# Nanobody mutations against UPF0235 protein CEE42_14275

The target is UPF0235 protein CEE42_14275, from Candidatus Lokiarchaeota.

Target sequence: MDFIKIKSNNLYLLGIRVKTNSKKREILRCSETDYNLTILLRSKPIQNKANRELLNLIKKKLKVSSDQVQIIAGLKKADKILQVSFSENIVESDIINRIFN

Starting nanobody, numbered sequentially along the chain: QVQLVESGGGLVQAGGSLRLSCAASGNIPASSLVGWYRQTPGSQRELVATIVRIRGRPAGNTNYVDSVKGRFTISGDNAKNTVYLQMSSLKPEDTAVYYCNLFDIGADGRIGPDYWGQGTQVTVSS

Predicted complex (target, then binder):
Amino acid sequence: MDFIKIKSNNLYLLGIRVKTNSKKREILRCSETDYNLTILLRSKPIQNKANRELLNLIKKKLKVSSDQVQIIAGLKKADKILQVSFSENIVESDIINRIFN
Amino acid sequence: QVQLVESGGGLVQAGGSLRLSCAASGNIPASSLVGWYRQTPGSQRELVATIVRIRGRPAGNTNYVDSVKGRFTISGDNAKNTVYLQMSSLKPEDTAVYYCNLFDIGADGRIGPDYWGQGTQVTVSS
């Protein structure tokens, strides 16, 4: 998946495009050629609210704690890079399964 | 377009300390994820530590593998475009070639390629 960068067995980067003001929170399906995972958020596009909603969604999907998910680029932009650390080794296919199932 | 040069490796007795340096030159991005990796012959490179480096911000987020937590510290000097790995309480199993890696994280949220240095040897004798 082109939106996932493997940094180690337990450290990954996710390329994410956020759309705010959506009627429902949703992770859109992506093709193998998509560079970003598109996520629809209900939050308005102001300050930290959309970022908090994004981080909470990813935290819950990936079953990690709040200090394991961080926005490391694009804090004020729609296109963001998230860093996710895991307490145990995990393979990319498990991450994909958690995101989409 | 980014060149990375590692230095500071060498031979040290178990329990000793070394400081590795990774100097970046060229078109250095405003924001990057910089990491130290290590490799023994016949094995894949393994991550040791990472630091997020953002222009205009002092300290970035760090991450360490469990085997080095409390012993290794990653830090940066933005004025010198240099990232350091302070290694303490060294063990024979820390013996490896240490590589610096830089990933540009300031672009349009697009996952792209990395840059690697040539590596520096660390040898820890028992």

Every structure and outcome here is computed rather than measured, with each predicted complex judged at its binding interface.

## Facing the target's strands

What does Leu33→Pro + Ile111→Glu, in CDR1 and CDR3, do to the starting design?

Result: Predicted affinity falls sharply. In the starting design, the current lead, Leu33 rests against target Lys7 and Leu13, while Ile111 covers target Phe3, Lys5, Leu13 and Gly15. The mutant cannot be placed reliably. Proline may distort the backbone and glutamate brings charge to a largely nonpolar patch, but their effects cannot be separated.

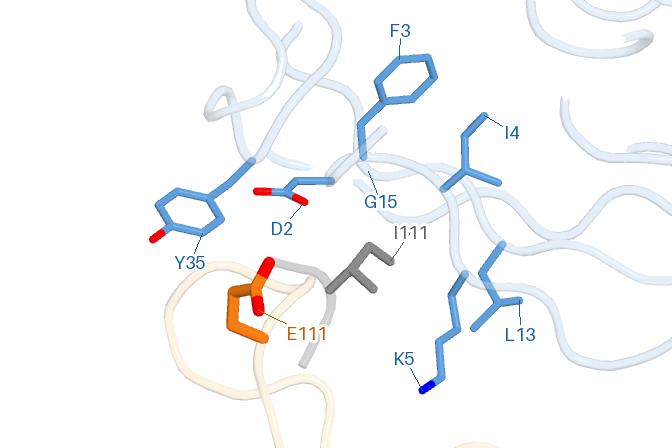
Ile111→Glu overlaid on the earlier pose near target Phe3, Lys5 and Leu13, with the old side chain gray, the new one orange and target residues blue. These views use one predicted model apiece and draw its polar contacts as dashes; the description keeps to bonds found in a majority of the models.

Is there room in CDR2 for Val52→Trp?

Result: The mutant scores far below the current lead. Val52 sits against target Ile72, and with tryptophan no dependable pose emerges. The large indole ring probably overfills a space suited to valine.

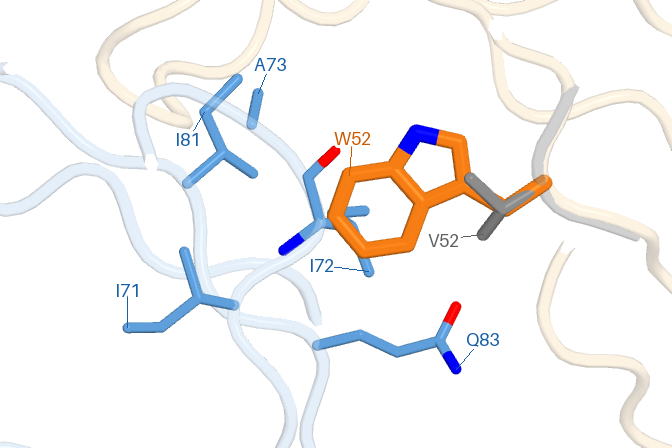
Val52→Trp overlaid on the earlier pose near target Ile72, Ala73 and Ile81.

How much does one carbon matter in the CDR3 mutation Ile111→Val?

Result: The modelled interaction gets weaker. Valine keeps target Lys5 but loses Phe3, Leu13 and Gly15, suggesting that isoleucine's extra reach matters. Binder Leu33 and Thr50 pick up target Gln83, while binder Leu33, Tyr37 and Leu47 lose contacts with target Lys7 and Ser8.

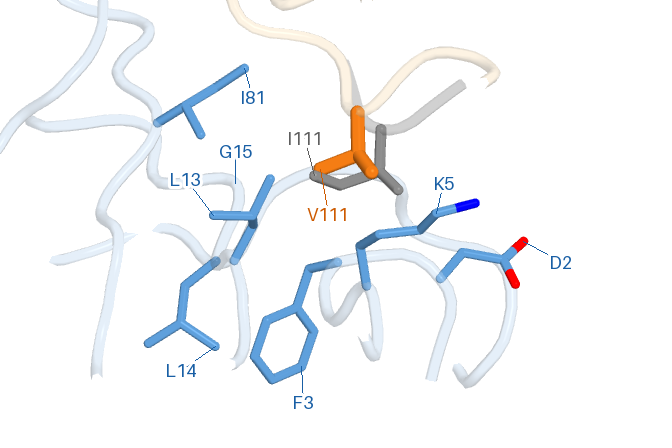
Ile111→Val beside target Phe3, Lys5, Leu13 and Gly15.

What follows from Asn101→Gly, at the start of CDR3?

Result: The mutation is predicted to be severely damaging. Asn101 hydrogen-bonds to target Lys7, and the mutant's placement is uncertain. Glycine has no side chain to make that bond and may also loosen the base of the loop.

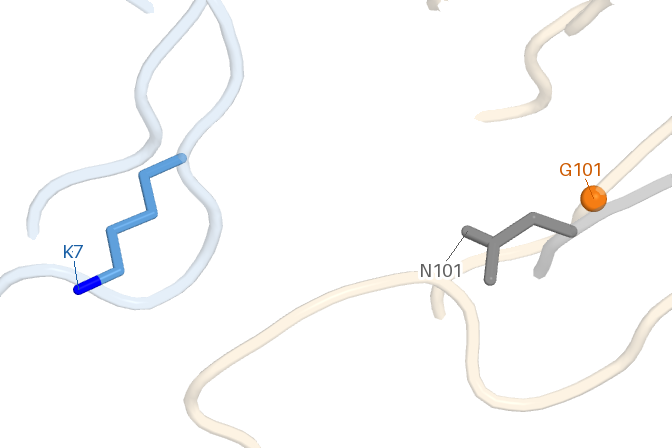
Asn101→Gly beside target Lys7.

## Around the middle of CDR3

How does Leu33→Val + Gly109→Ala, pairing CDR1 with CDR3, fare?

Result: Predicted affinity falls. Val33 gives up leucine's contacts with target Lys7 and Leu13 and only grazes Ile72 and Gln83. Ala109 trades glycine's backbone hydrogen bond to target Asn36 for contact with Ala73, Asp79 and Lys80, and the backbone of binder Ala107 bonds to target Lys77. The new contacts apparently fail to repay the losses, though either mutation could be responsible.

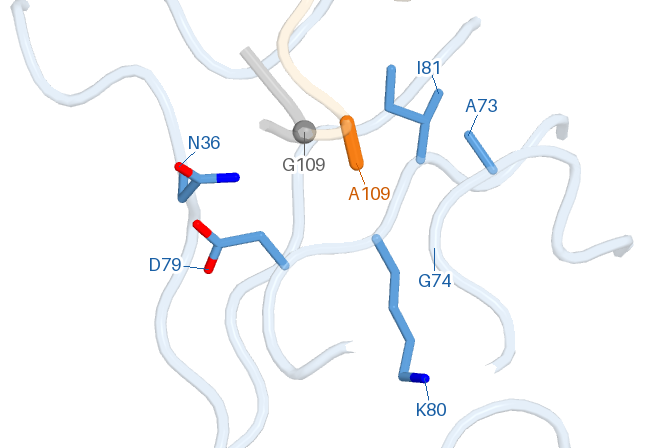
Gly109→Ala among target Asn36, Ala73, Asp79 and Lys80.

What happens with Arg110→Tyr in CDR3?

Result: The modelled interaction gets much weaker. Arg110 lies against target Tyr35, where its long, positively charged side chain may suit the aromatic ring. The mutant has no trustworthy pose, so we can only infer that a rigid, neutral ring is a poor substitute.

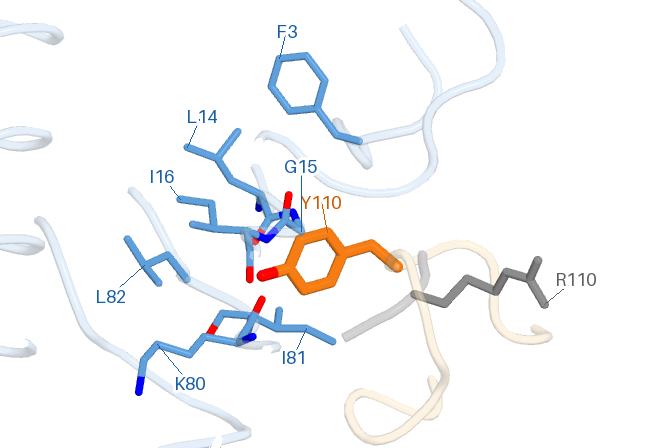
Arg110→Tyr overlaid on the earlier pose near target Phe3, Gly15 and Ile81.

What about enlarging two CDR3 residues, with Gly109→Asn + Asp114→Tyr?

Result: This mutant scores below the current lead, and its position on the target is doubtful. Tyrosine cannot form the salt bridges that Asp114 makes with target Lys5 and Lys7. Asparagine might also disturb the backbone bond from Gly109 to target Asn36, so the cause remains open.

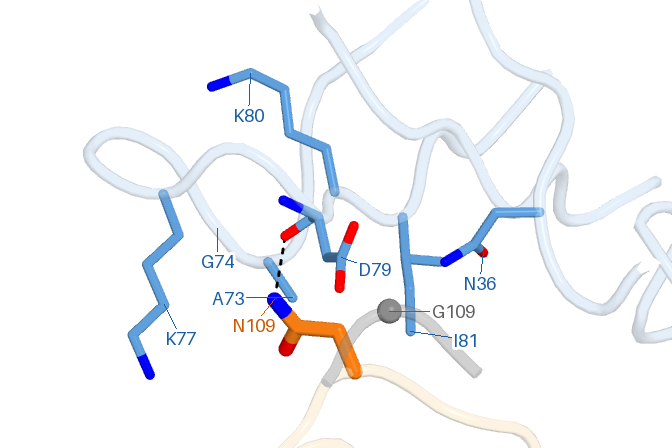
Gly109→Asn near target Asn36, Asp79 and Lys80.

How does CDR3 respond when Arg110→Glu + Gly112→Arg rearranges its charges?

Result: Predicted affinity drops steeply, and the complex cannot be modelled with confidence. Glutamate replaces the arginine that lies against target Tyr35, while Arg112 puts bulk and positive charge where glycine just brushes target Lys5. Either change could be unfavorable.

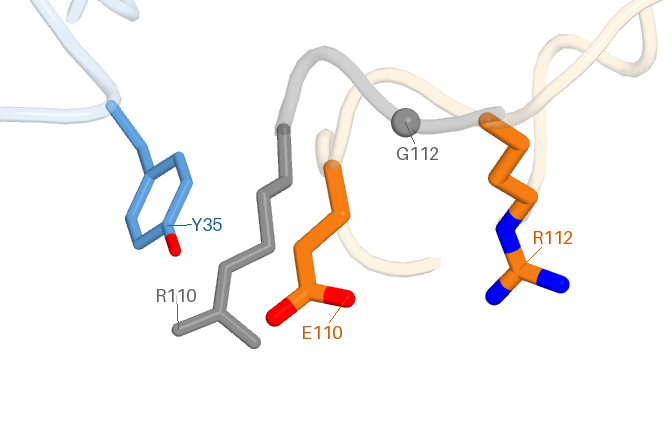
Arg110→Glu + Gly112→Arg, shown with target Tyr35.

## Across CDR2 and CDR3

What does Ile54→Tyr do in CDR2?

Result: Predicted affinity rises, and this mutant becomes the current lead. Ile54 only skims target Ile72, whereas Tyr54 hydrogen-bonds to that residue's backbone. Tyrosine seems to hold a hydroxyl at the right distance for a polar group that isoleucine cannot use.

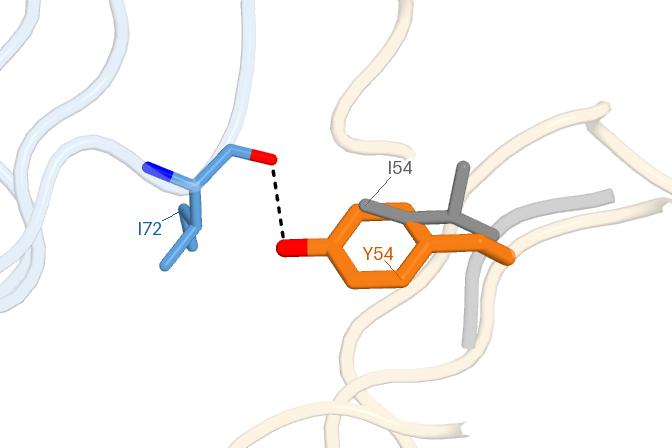
Ile54→Tyr beside target Ile72.

With Tyr54 in place, what is the effect of Asp114→Trp in CDR3?

Result: It is predicted to be highly damaging. The salt bridges from Asp114 to target Lys5 and Lys7 become impossible, and no reliable pose is found. This single mutation suggests that a bulky, neutral ring cannot stand in for an acid here.

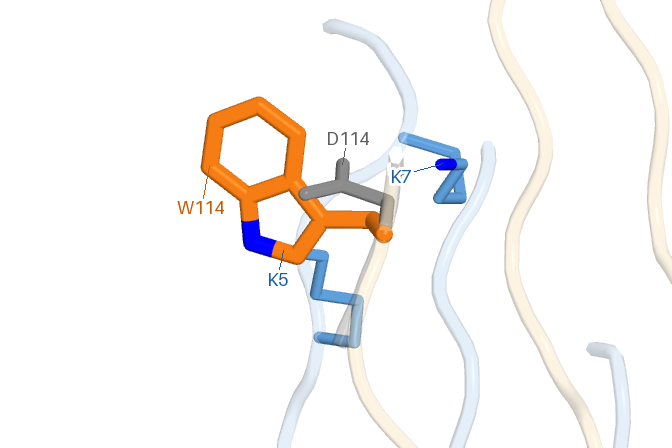
Asp114→Trp overlaid on the earlier pose near target Lys5 and Lys7.

Can a smaller hydroxyl-bearing residue serve in CDR2, as in Tyr54→Ser?

Result: The modelled interaction gets weaker. The hydrogen bond to the backbone of target Ile72 disappears, and Ser54 makes no lasting contact with the target. Its hydroxyl is probably too close to its own backbone to span the gap.

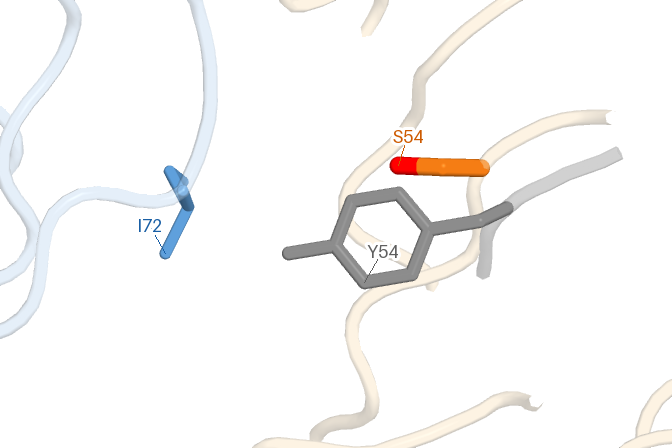
Tyr54→Ser near target Ile72.

What comes of Ile105→Trp + Arg110→Ile, both in CDR3?

Result: The mutant scores far below the current lead. Trp105 keeps isoleucine's contacts with target Ile72 and Ile81 and adds Ala73, but Ile110 leaves target Tyr35 and only grazes Ile81. Binder Tyr54 loses its hydrogen bond, Leu47 loses target Ser8, and Leu33 shifts from target Lys7 to Ile72 and Gln83. The interface appears to be displaced, though neither mutation can be singled out.

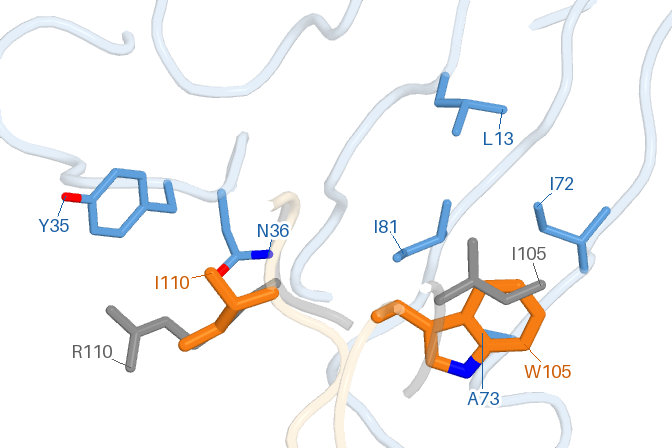
Ile105→Trp + Arg110→Ile among target Tyr35, Ile72, Ala73 and Ile81.

Does a ring in mid-CDR3, from Ala107→Tyr, make a difference?

Result: The mutation is predicted to be tolerated, with essentially no change, and is not carried forward. Ala107 has only a glancing contact with target Lys77, and Tyr107 finds no stable partner, although binder Ile105 gains target Ala73. The ring probably points into solvent.

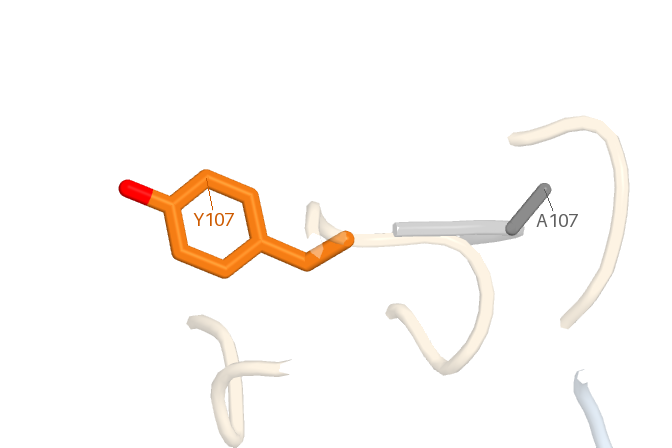
Ala107→Tyr with the old binder overlaid on the new pose, and no target residue close enough to draw.

What if Tyr54→Phe keeps the CDR2 ring and removes its hydroxyl?

Result: Predicted affinity falls a long way. Phe54 makes only faint contact with target Ile72 and cannot hydrogen-bond to its backbone. Together with the serine mutant, this suggests that both the hydroxyl and its reach matter. The contacts do not explain why phenylalanine costs more than serine.

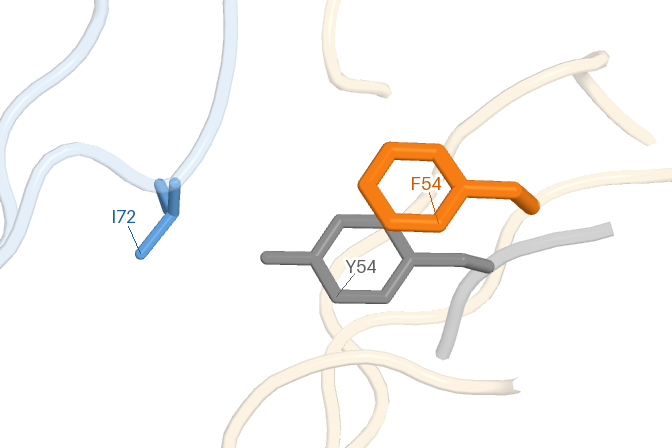
Tyr54→Phe beside target Ile72.

## The flanks of CDR3, its middle and CDR1

What does adding a hydroxyl do in CDR3, with Phe103→Tyr?

Result: The mutant scores below the current lead. Phe103 lies against target Lys5 and Leu13, but Tyr103 merely brushes Ile6 and Lys7, and binder Ile111 loses target Phe3. The longer ring system may be unable to settle in the same place.

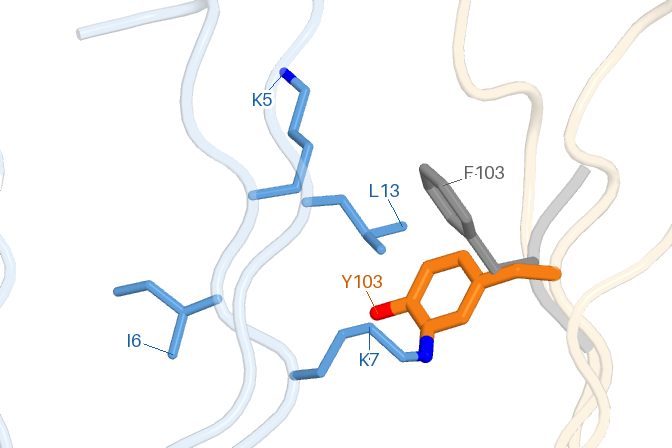
Phe103→Tyr beside target Lys5, Ile6, Lys7 and Leu13.

And an acid at the same position, Phe103→Glu?

Result: The mutation is predicted to be advantageous and joins Tyr54 in the current lead. Glu103 keeps contact with target Leu13 and forms salt bridges with Lys5 and Lys7. Its carbon chain seems to preserve some of the ring's packing while its charge complements the lysines.

Nearby, binder Leu33 moves from target Lys7 to Ile72 and Gln83. Binder Tyr37 takes over target Ser8 from Leu47 and loses its hydrogen bond to the backbone of target Lys7.

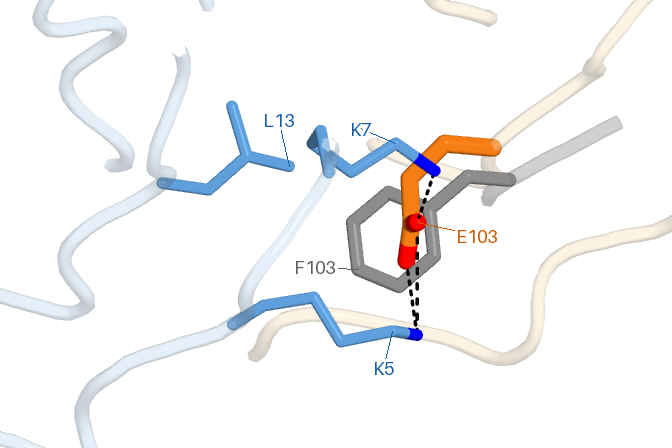
Phe103→Glu beside target Lys5, Lys7 and Leu13.

Does it matter if Asp108→Asn removes a charge from CDR3?

Result: Predicted affinity is about the same, and Asp108 stays. Both side chains make only marginal contact with target Asp79, so any repulsion relieved is probably small. Binder Lys69 gains a salt bridge with target Asp67, while binder Ile111 loses target Gly15.

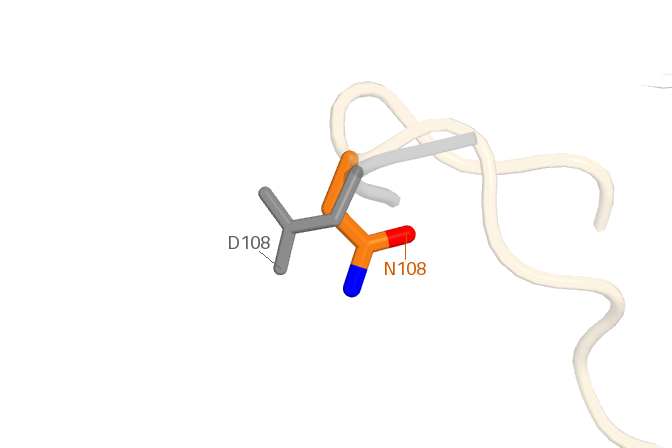
Asp108→Asn, with no target residue close enough to draw.

What happens when Asp114→Glu lengthens an acid near the end of CDR3?

Result: The modelled interaction gets stronger, and Glu114 enters the current lead. The salt bridges to target Lys5 and Lys7 persist, so the visible differences lie elsewhere. Binder Leu33 returns from target Ile72 and Gln83 to Lys7, Leu47 regains target Ser8, and Tyr37 exchanges packing against target Lys7 for its earlier backbone hydrogen bond. The extra carbon may let both acids reach the lysines without displacing these neighbors.

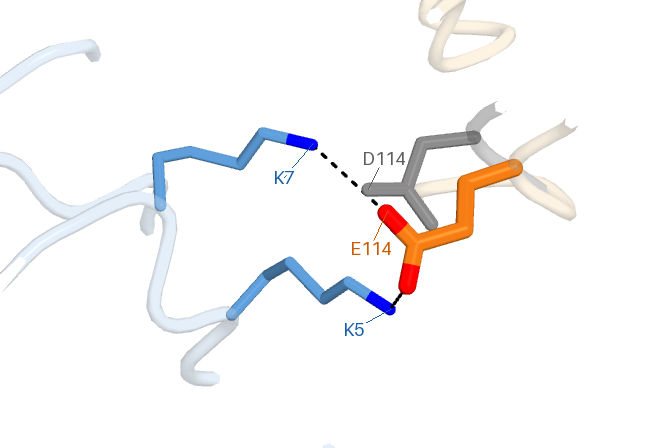
Asp114→Glu beside target Lys5 and Lys7.

How does Ser31→Thr + Asp108→Arg, in CDR1 and CDR3, compare?

Result: The mutant scores above the current lead, and both mutations are kept. Thr31 lightly touches target Ile72 and Ala73, where serine has no consistent contact. Arg108 loses aspartate's marginal contact with target Asp79 and finds no steady partner. Binder Asn63 gains target Leu11 and Ile105 gains target Ala73, while Tyr54 loses packing against target Ile72 but keeps its hydrogen bond. These small shifts do not clearly explain the gain, and neither mutation can be credited alone.

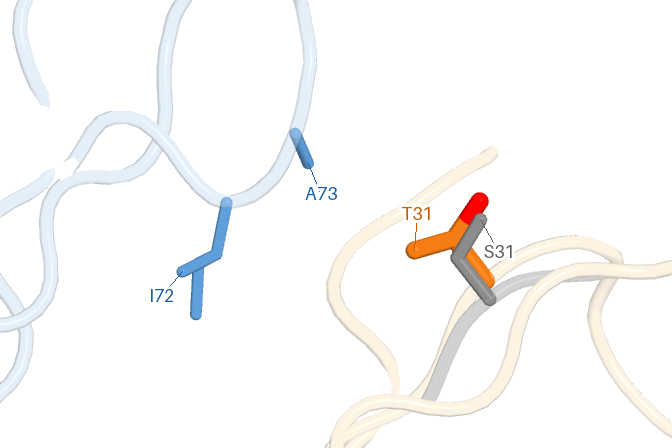
Ser31→Thr beside target Ile72 and Ala73.

## What the target wants from a binder

The best design overall carries Ser31→Thr + Ile54→Tyr + Phe103→Glu + Asp108→Arg + Asp114→Glu. Its predicted affinity is far above that of the starting design, and its interface is modelled with confidence.

Final sequence: QVQLVESGGGLVQAGGSLRLSCAASGNIPATSLVGWYRQTPGSQRELVATIVRYRGRPAGNTNYVDSVKGRFTISGDNAKNTVYLQMSSLKPEDTAVYYCNLEDIGARGRIGPEYWGQGTQVTVSS

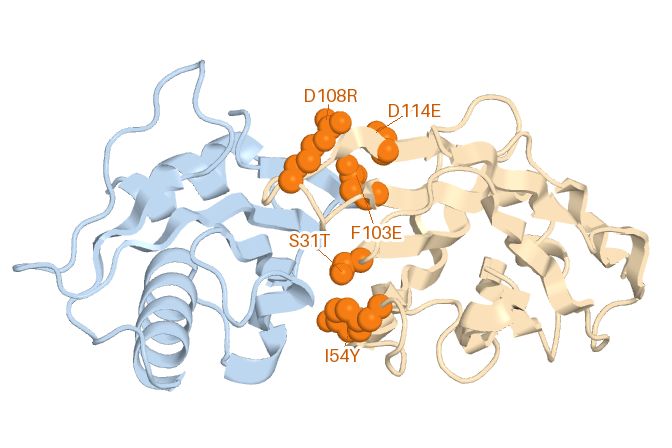
The whole final complex, with the target pale blue, the binder pale orange and the side chains that differ from the start as orange spheres.

The predictions favor acidic and polar partners for target Lys5 and Lys7: glutamates at binder positions 103 and 114, and asparagine at 101. Around target Leu13 and Ile72, they favor medium-sized aliphatic side chains, with Ile111 and Val52 supported by single mutants, and Leu33 and Ile105 only by contacts and paired mutations. Position 54 does best with tyrosine, which can hydrogen-bond to the backbone of target Ile72.

The models also favor keeping Arg110 against target Tyr35 and, less certainly, Gly109 beside target Asn36. The framework contributes too, with binder Tyr37, Leu47, Asn61 and Asn63 together reaching target Lys7, Ser8, Leu11, Gln70 and Gln83. Binder positions 107 and 108 appear more permissive.

The predictions argue against tryptophan at binder position 52, tyrosine at 103 or 110, aromatic rings at 114, shortening the side chains at 101 or 111, and removing either the hydroxyl or the reach of Tyr54.